Biochemist: The target is human lysosomal thioesterase PPT2: SYKPVIVVHGLFDSSYSFRHLLEYINETHPGTVVTVLDLFDGRESLRPLWEQVQGFREAVVPIMAKAPQGVHLICYSQGGLVCRALLSVMDDHNVDSFISLSSPQMGQYGDTDYLKWLFPTSMRSNLYRICYSPWGQEFSICNYWHDPHHDDLYLNASSFLALINGERDHPNATVWRKNFLRVGHLVLIGGPDDGVITPWQSSFFGFYDANETVLEMEEQLVYLRDSFGLKTLLARGAIVRCPMAGISHTAWHSNRTLYETCIEPWLS

The starting antibody Fv, numbered sequentially along each chain, is: VH: QVQLVQSGAEVKKPGSSVKVSCKASGYTFSSYAISWVRQAPGQGLEYLGYIYPIFYAANYNDKFKGRVTITADKSTSTAYMELSSLRSEDTAVYYCARVDNEYGSTNMDVWGQGTMVTVSS VL: DVVMTQSPLSLPVTLGQPASISCRSSQSLVWKDSNTYLHWFQQRPGQSPRRLIYKVSDRDSGVPDRFSGSGSGTDFTLKISRVEAEDVGVYYCMQGTHWPMTFGQGTKLEIK

Folding the sequences together gives this model.
Amino acid sequence: SYKPVIVVHGLFDSSYSFRHLLEYINETHPGTVVTVLDLFDGRESLRPLWEQVQGFREAVVPIMAKAPQGVHLICYSQGGLVCRALLSVMDDHNVDSFISLSSPQMGQYGDTDYLKWLFPTSMRSNLYRICYSPWGQEFSICNYWHDPHHDDLYLNASSFLALINGERDHPNATVWRKNFLRVGHLVLIGGPDDGVITPWQSSFFGFYDANETVLEMEEQLVYLRDSFGLKTLLARGAIVRCPMAGISHTAWHSNRTLYETCIEPWLS
Amino acid sequence: QVQLVQSGAEVKKPGSSVKVSCKASGYTFSSYAISWVRQAPGQGLEYLGYIYPIFYAANYNDKFKGRVTITADKSTSTAYMELSSLRSEDTAVYYCARVDNEYGSTNMDVWGQGTMVTVSS
Amino acid sequence: DVVMTQSPLSLPVTLGQPASISCRSSQSLVWKDSNTYLHWFQQRPGQSPRRLIYKVSDRDSGVPDRFSGSGSGTDFTLKISRVEAEDVGVYYCMQGTHWPMTFGQGTKLEIK
């Protein structure tokens, strides 16, 4: 029998988006219990990420309790940040595979396809004025907005990303690292043709320096300092990197080749 | 010149709803939040909530949650505030105000002229 | 909710004399970015509120230099160095650090 799978959706999303992923899992892992969490749907996905973490935490506790052998998480886009925070704040999680499906793990600095549709004029160079304020931090996009040209503002104002990355001191950092390190595998999925996650290497814990040159995971201070356990996980052989070209942001959960290559091997 | 022009005064019966408009001009509407504040006759200012048109999302004071709805229409550069289940204590002047994105995105640099809403039987 | 307490609530002043308005908050208004989101608004009779001072001490464009703001943490002051006839109205402090945003009760400035 296979471990249960919990699916967490992204910004402006809902559980319906994962119907193809559910079909693929049923075909390759028959009998697997899959739960797509139907929380913070649509515009509710703009609520502060810590509120979302609390709500998703309440939903996953009974599922994990019924599966003492462990569970798997598949977390898409913004949902990957929710899941990483869950793994940090839960001292009793039993997650084997954490599968991060094109998530902005080191932040976002770019107009998404959704934001371009809403706001035809590019806003990325000005969003720091909105996001790095008390009112801006009440919206999820701003909780992980990471302007490489205003890094001091990011470090001082971020209510979420700078904390879960250990980029700003906080009293829970050691406990959160310990909890996160209980995960069996961290599976990182993304690619250059995503079109939304910017830089797309954020899905692999890469991000821009001040010149918008991408530094890879191993060049990031949070990795070098092992702030939340990335260096430790890599040393254990627990990090899997699965880049795939040719997939747009909305297609990650409905591409069979992506599923077979990057997801299926980790659903033991 | 940045300007916010509100809809005209309204007289309403208890239990009904009112929708006040706030038309913006002289700046890029989607780039600034719009706040709503009210002032009962002879009283101070009370904050209702705000909307960021760029996110198409609003935040409300819990006192009014469930009764107030704040929306925006980017095509007409107009924000709206609707208050339902009106009571006599909702009689007030309702103001919209632009939130300053420069150096203090929690203050209001330009205010509308105000809309008097009178709730009486 | 953060309570903002102004004093005095009524302030009669002789033309040309200084005026001082106090605003106290029930919690620190310093946010995690080290800014203090305490703002002052003026409402002249029959008019909408107008921003005077933002972030404790920054004077808005077009506000005369006889207006100044000061303070830190929980205690703030608006000063008018020489009151003029056009300064008649109600003055409000507002905090923008904590949700929901809250105002002081207002200080009515009158010429005696």

Structural biologist: All structures and outcomes here are computational predictions, untested by experiment.

Biochemist: Is heavy-chain F55K a stronger or weaker binder than the starting design?

Structural biologist: Far weaker, by prediction. In CDR-H2, the phenylalanine rests against target F139, I141 and C142. With lysine, the antibody cannot be placed reliably, plausibly because a charge suits this hydrophobic patch poorly.

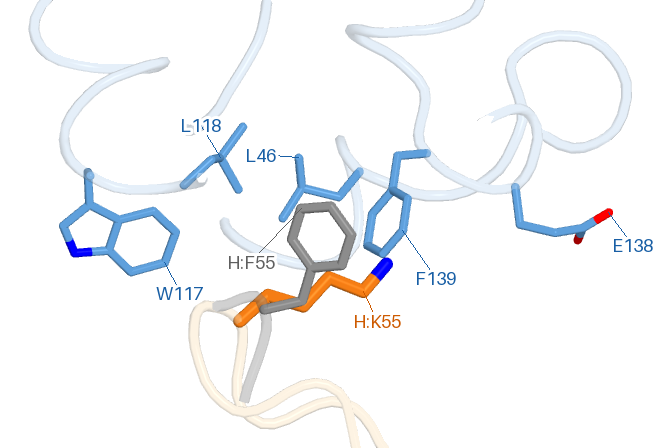
Heavy-chain F55K, with the old binder overlaid on the new pose, shows the old side chain in gray, the new in orange, and target L46, W117, L118, E138 and F139 in blue. Each close-up shows one of several predicted models, with close polar atoms joined by dashes; the text goes by what most predictions agree on, which may be fewer bonds.

Biochemist: True or false: light-chain D33T would outperform the starting design.

Structural biologist: False, they are predicted to tie. The CDR-L1 aspartate contacts target N156, which threonine only grazes. Neighbouring light-chain S34 picks up that contact, perhaps compensating. The starting sequence remains the working design.

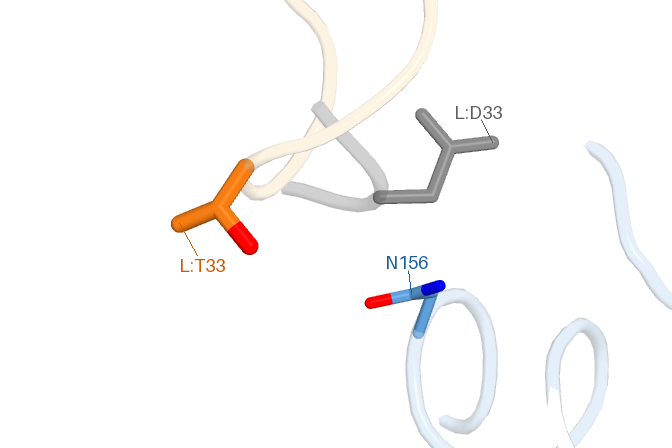
Light-chain D33T beside target N156, with the old binder overlaid on the new pose.

Biochemist: What is your verdict on heavy-chain N107G?

Structural biologist: Very favourable; predicted binding rises sharply, and this becomes the working design. Neither residue at this CDR-H3 position holds a steady target contact. Nearby, heavy-chain Y103 gains target L153, while heavy-chain S105 loses its hydrogen bond to target S133. That exchange hardly explains the gain; glycine may let the loop adopt a better shape.

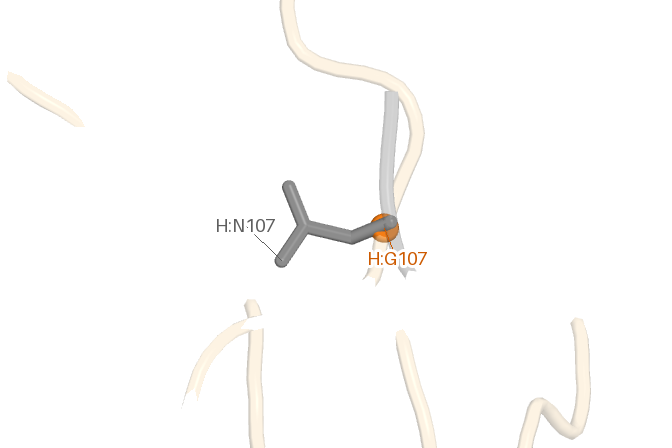
Heavy-chain N107G, with no target residue close enough to draw.

Biochemist: Does binding drop with light-chain W31F?

Structural biologist: Yes, it is predicted to drop. This CDR-L1 tryptophan spans target Y132, S133, P134, Q137 and A157. Phenylalanine keeps only S133 and P134, suggesting that the smaller ring cannot cover the patch.

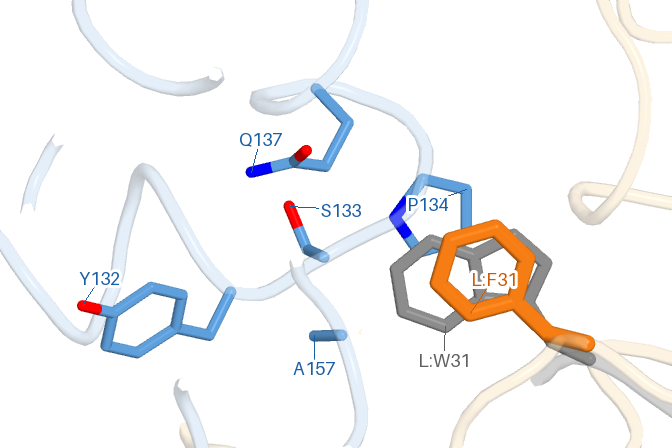
Light-chain W31F with target Y132, S133, P134, Q137 and A157.

Biochemist: Is the effect of light-chain T97M on affinity positive, negative or null?

Structural biologist: Negative, as modelled. The CDR-L3 threonine just brushes target P134, and methionine makes fuller contact. However, heavy-chain Y50 loses its hydrogen bond to the backbone of target W135, and other CDR-H2 contacts shift. The longer side chain may nudge the antibody out of position.

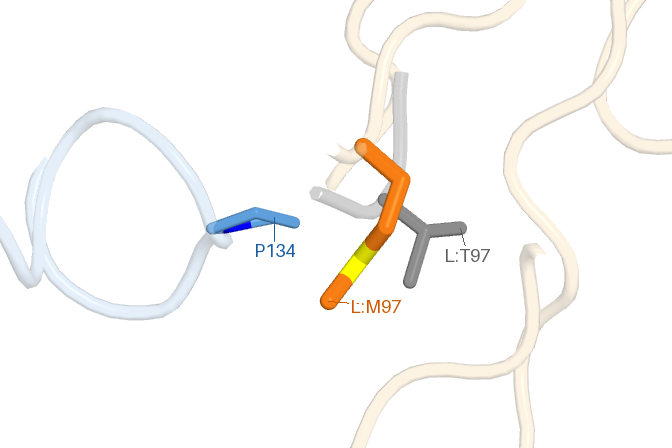
Light-chain T97M beside target P134.

Biochemist: Is heavy-chain T106H stronger or weaker than the working design?

Structural biologist: Weaker, in the predictions. The CDR-H3 threonine lies against target W135, whereas histidine finds no stable partner. Heavy-chain S105 gains a hydrogen bond to W135, but heavy-chain Y103 trades target L153 for Y128. The rearrangement apparently fails to repay the losses.

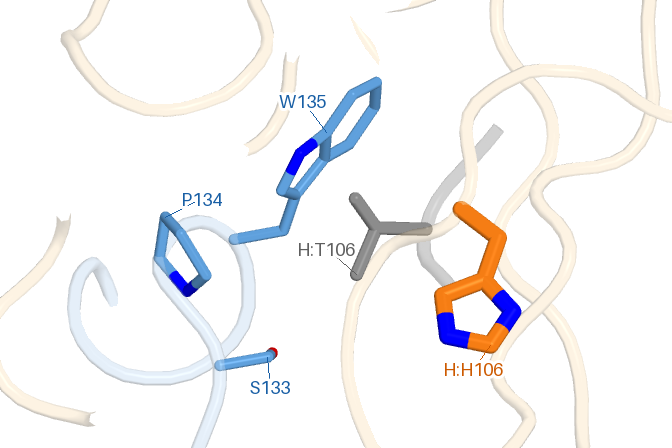
Heavy-chain T106H with target S133, P134 and W135.

Biochemist: True or false: heavy-chain T106Y would outperform the working design.

Structural biologist: True, by a slight predicted margin, and it is carried forward. Tyrosine keeps the contact with target W135 and adds R129 and S133. It hydrogen-bonds to the R129 backbone, while its own backbone bonds to W135. Its long ring and hydroxyl may provide a reach that threonine and histidine lack.

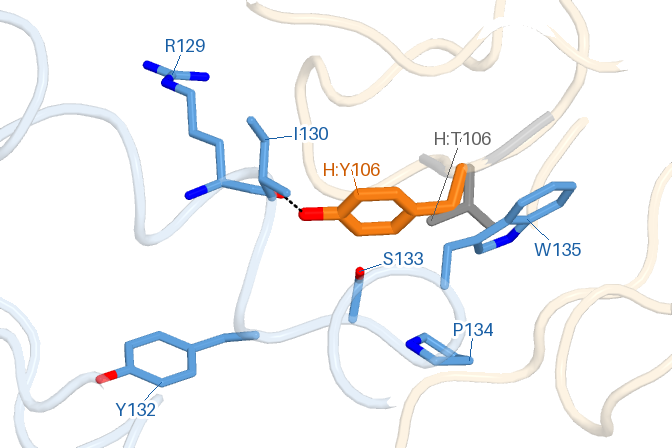
Heavy-chain T106Y with target R129, I130, Y132, S133, P134 and W135.

Biochemist: What verdict would you give heavy-chain I54L/light-chain K32H?

Structural biologist: Neutral; computed binding is flat, so neither is kept. In CDR-H2, leucine retains target M123 and exchanges I130 for F119 and L127, all hydrophobic partners. In CDR-L1, histidine preserves lysine's hydrogen bond to target S159, adds one to the N156 backbone, and avoids a like charge near R168. Losses elsewhere, including heavy-chain F55's contact with target F139, may offset this.

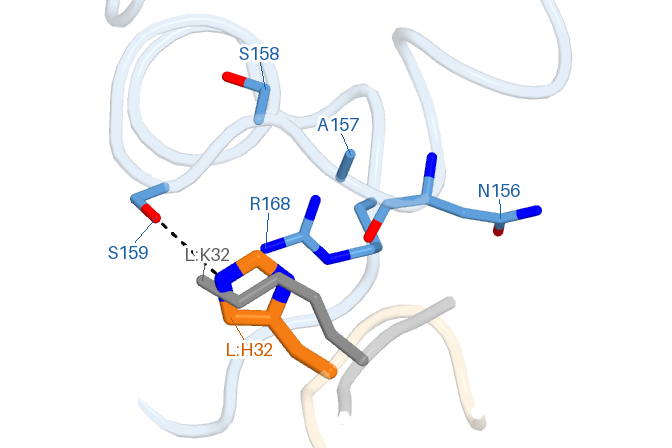
Light-chain K32H with target N156, A157, S158, S159 and R168.

Biochemist: Does binding drop with heavy-chain A58L/light-chain K32M?

Structural biologist: Yes, predicted binding falls steeply. The CDR-H2 alanine skims target R47 and F139, and the lysine hydrogen-bonds to target S159. The new design has no dependable pose. Leucine might crowd the interface, and methionine cannot donate that bond, but the effects cannot be separated.

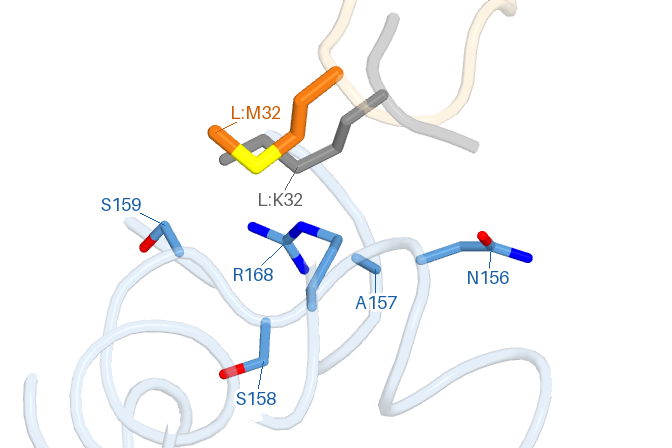
Light-chain K32M with target N156, A157, S158, S159 and R168.

Biochemist: Is heavy-chain A57Y/light-chain W31I positive, negative or null for affinity?

Structural biologist: Strongly negative, by prediction. The CDR-H2 alanine sits against target L46 and F139, and the tryptophan covers the patch around target P134. After substitution, the binding position is uncertain. Isoleucine may cover too little, as phenylalanine seems to, and tyrosine may be too bulky, though neither can be blamed alone.

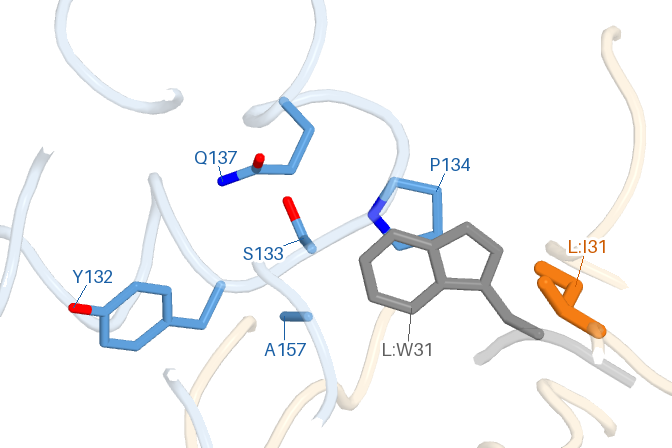
Light-chain W31I with target Y132, S133, P134, Q137 and A157.

Biochemist: Does light-chain K32R/H39Y make a stronger or weaker binder?

Structural biologist: Stronger, as modelled, and both CDR-L1 substitutions join the working design. Tyrosine reaches target W135, where histidine has no lasting contact. Arginine stays against target N156 and A157, hydrogen-bonding to the A157 backbone instead of S159, with its charge still near R168. Heavy-chain Y47 also switches from simply touching target W135 to hydrogen-bonding with it. Fuller enclosure of W135 may help, but the credit belongs to the pair.

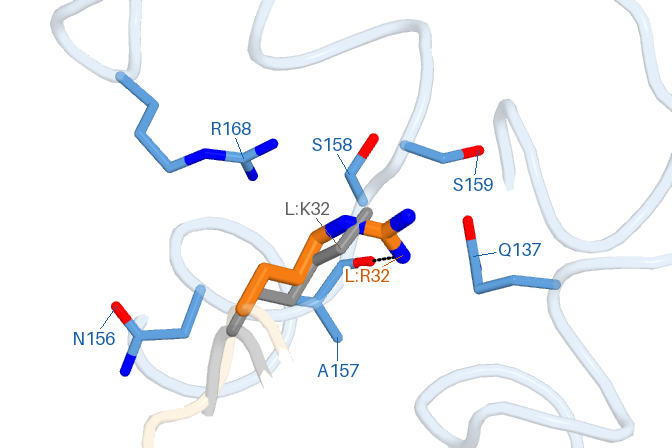
Light-chain K32R with target Q137, N156, A157, S158, S159 and R168.

Biochemist: True or false: light-chain M94F would outperform the working design.

Structural biologist: False, a tie is expected, so methionine stays. Both side chains at this CDR-L3 position meet target W135, suggesting that either hydrophobic surface serves.

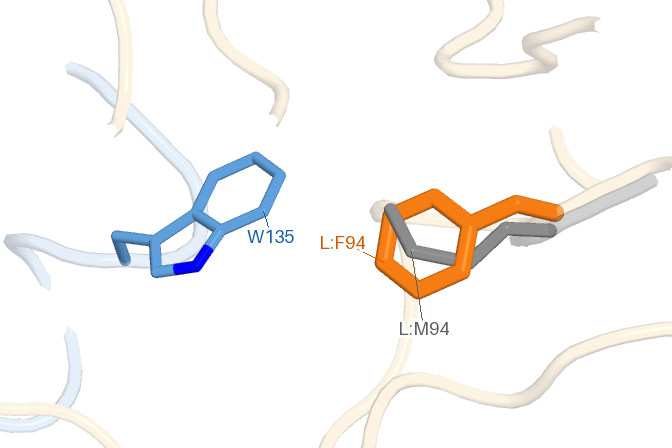
Light-chain M94F beside target W135.

Biochemist: Your verdict on heavy-chain G107I?

Structural biologist: Unfavourable; predicted binding goes down. Glycine now lightly touches target W135, while isoleucine makes no consistent contact. W135 also loses its contact with light-chain Y39 and its hydrogen bond with heavy-chain Y47. Since asparagine also trails glycine, this CDR-H3 position probably needs minimal bulk or a flexible backbone.

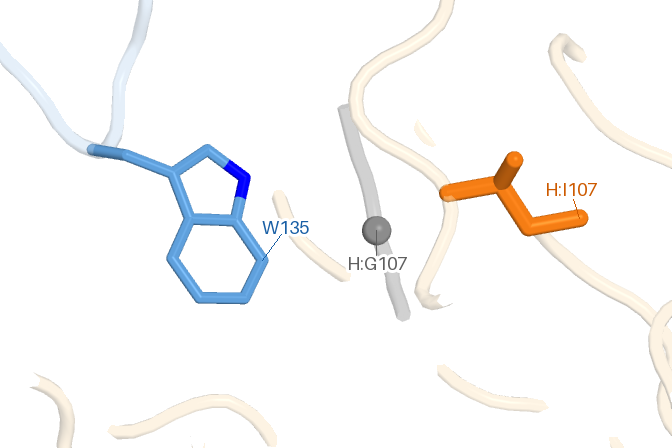
Heavy-chain G107I near target W135.

Biochemist: Does binding drop with heavy-chain Y52M?

Structural biologist: Yes, computed binding drops. Both residues at this CDR-H2 position contact target I130, W135 and F139, so those partners alone do not explain it. The rigid ring may support its neighbours: without it, heavy-chain F55, Y56 and A57 lose target I130, R43 and L46, respectively, although other contacts form.

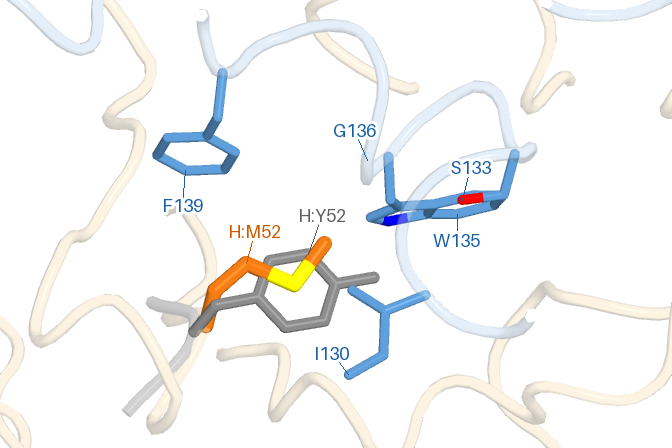
Heavy-chain Y52M with target I130, S133, W135, G136 and F139.

Biochemist: Which design is best overall?

Structural biologist: The one with heavy-chain T106Y/N107G and light-chain K32R/H39Y, predicted to bind far better than the start, with a confidently modelled interface: VH: QVQLVQSGAEVKKPGSSVKVSCKASGYTFSSYAISWVRQAPGQGLEYLGYIYPIFYAANYNDKFKGRVTITADKSTSTAYMELSSLRSEDTAVYYCARVDNEYGSYGMDVWGQGTMVTVSS VL: DVVMTQSPLSLPVTLGQPASISCRSSQSLVWRDSNTYLYWFQQRPGQSPRRLIYKVSDRDSGVPDRFSGSGSGTDFTLKISRVEAEDVGVYYCMQGTHWPMTFGQGTKLEIK

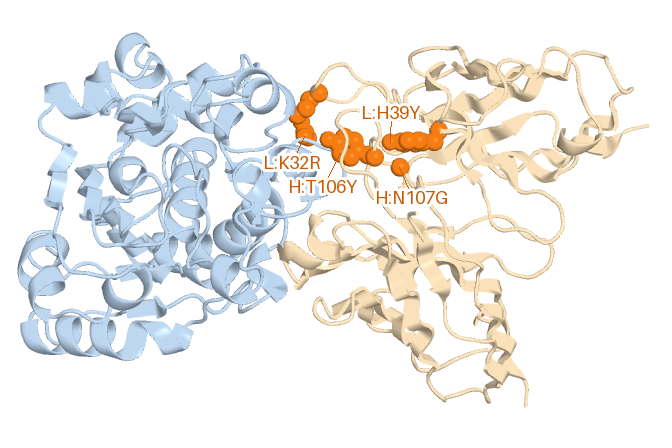
The whole final complex, with the target pale blue, the binder pale orange and side chains that differ from the start as orange spheres.

Biochemist: What does this target want from a binder?

Structural biologist: The predictions favour surrounding target W135 with aromatic and hydrophobic side chains, including heavy-chain Y47, Y50, Y52 and Y106, light-chain Y39, and methionine or phenylalanine at light-chain 94. They also favour heavy-chain F55 on the hydrophobic patch around target F139, the broad light-chain W31 ring over target P134, and glycine at heavy-chain 107. Near target N156, light-chain 33 tolerates threonine, and hydrogen-bond donors appear acceptable at light-chain 32.

They argue against lysine at heavy-chain 55, histidine at heavy-chain 106, a smaller ring at light-chain 31, and methionine at heavy-chain 52 or light-chain 97. Bulk at heavy-chain 57 and 58 is also suspect, though that evidence comes only from paired substitutions.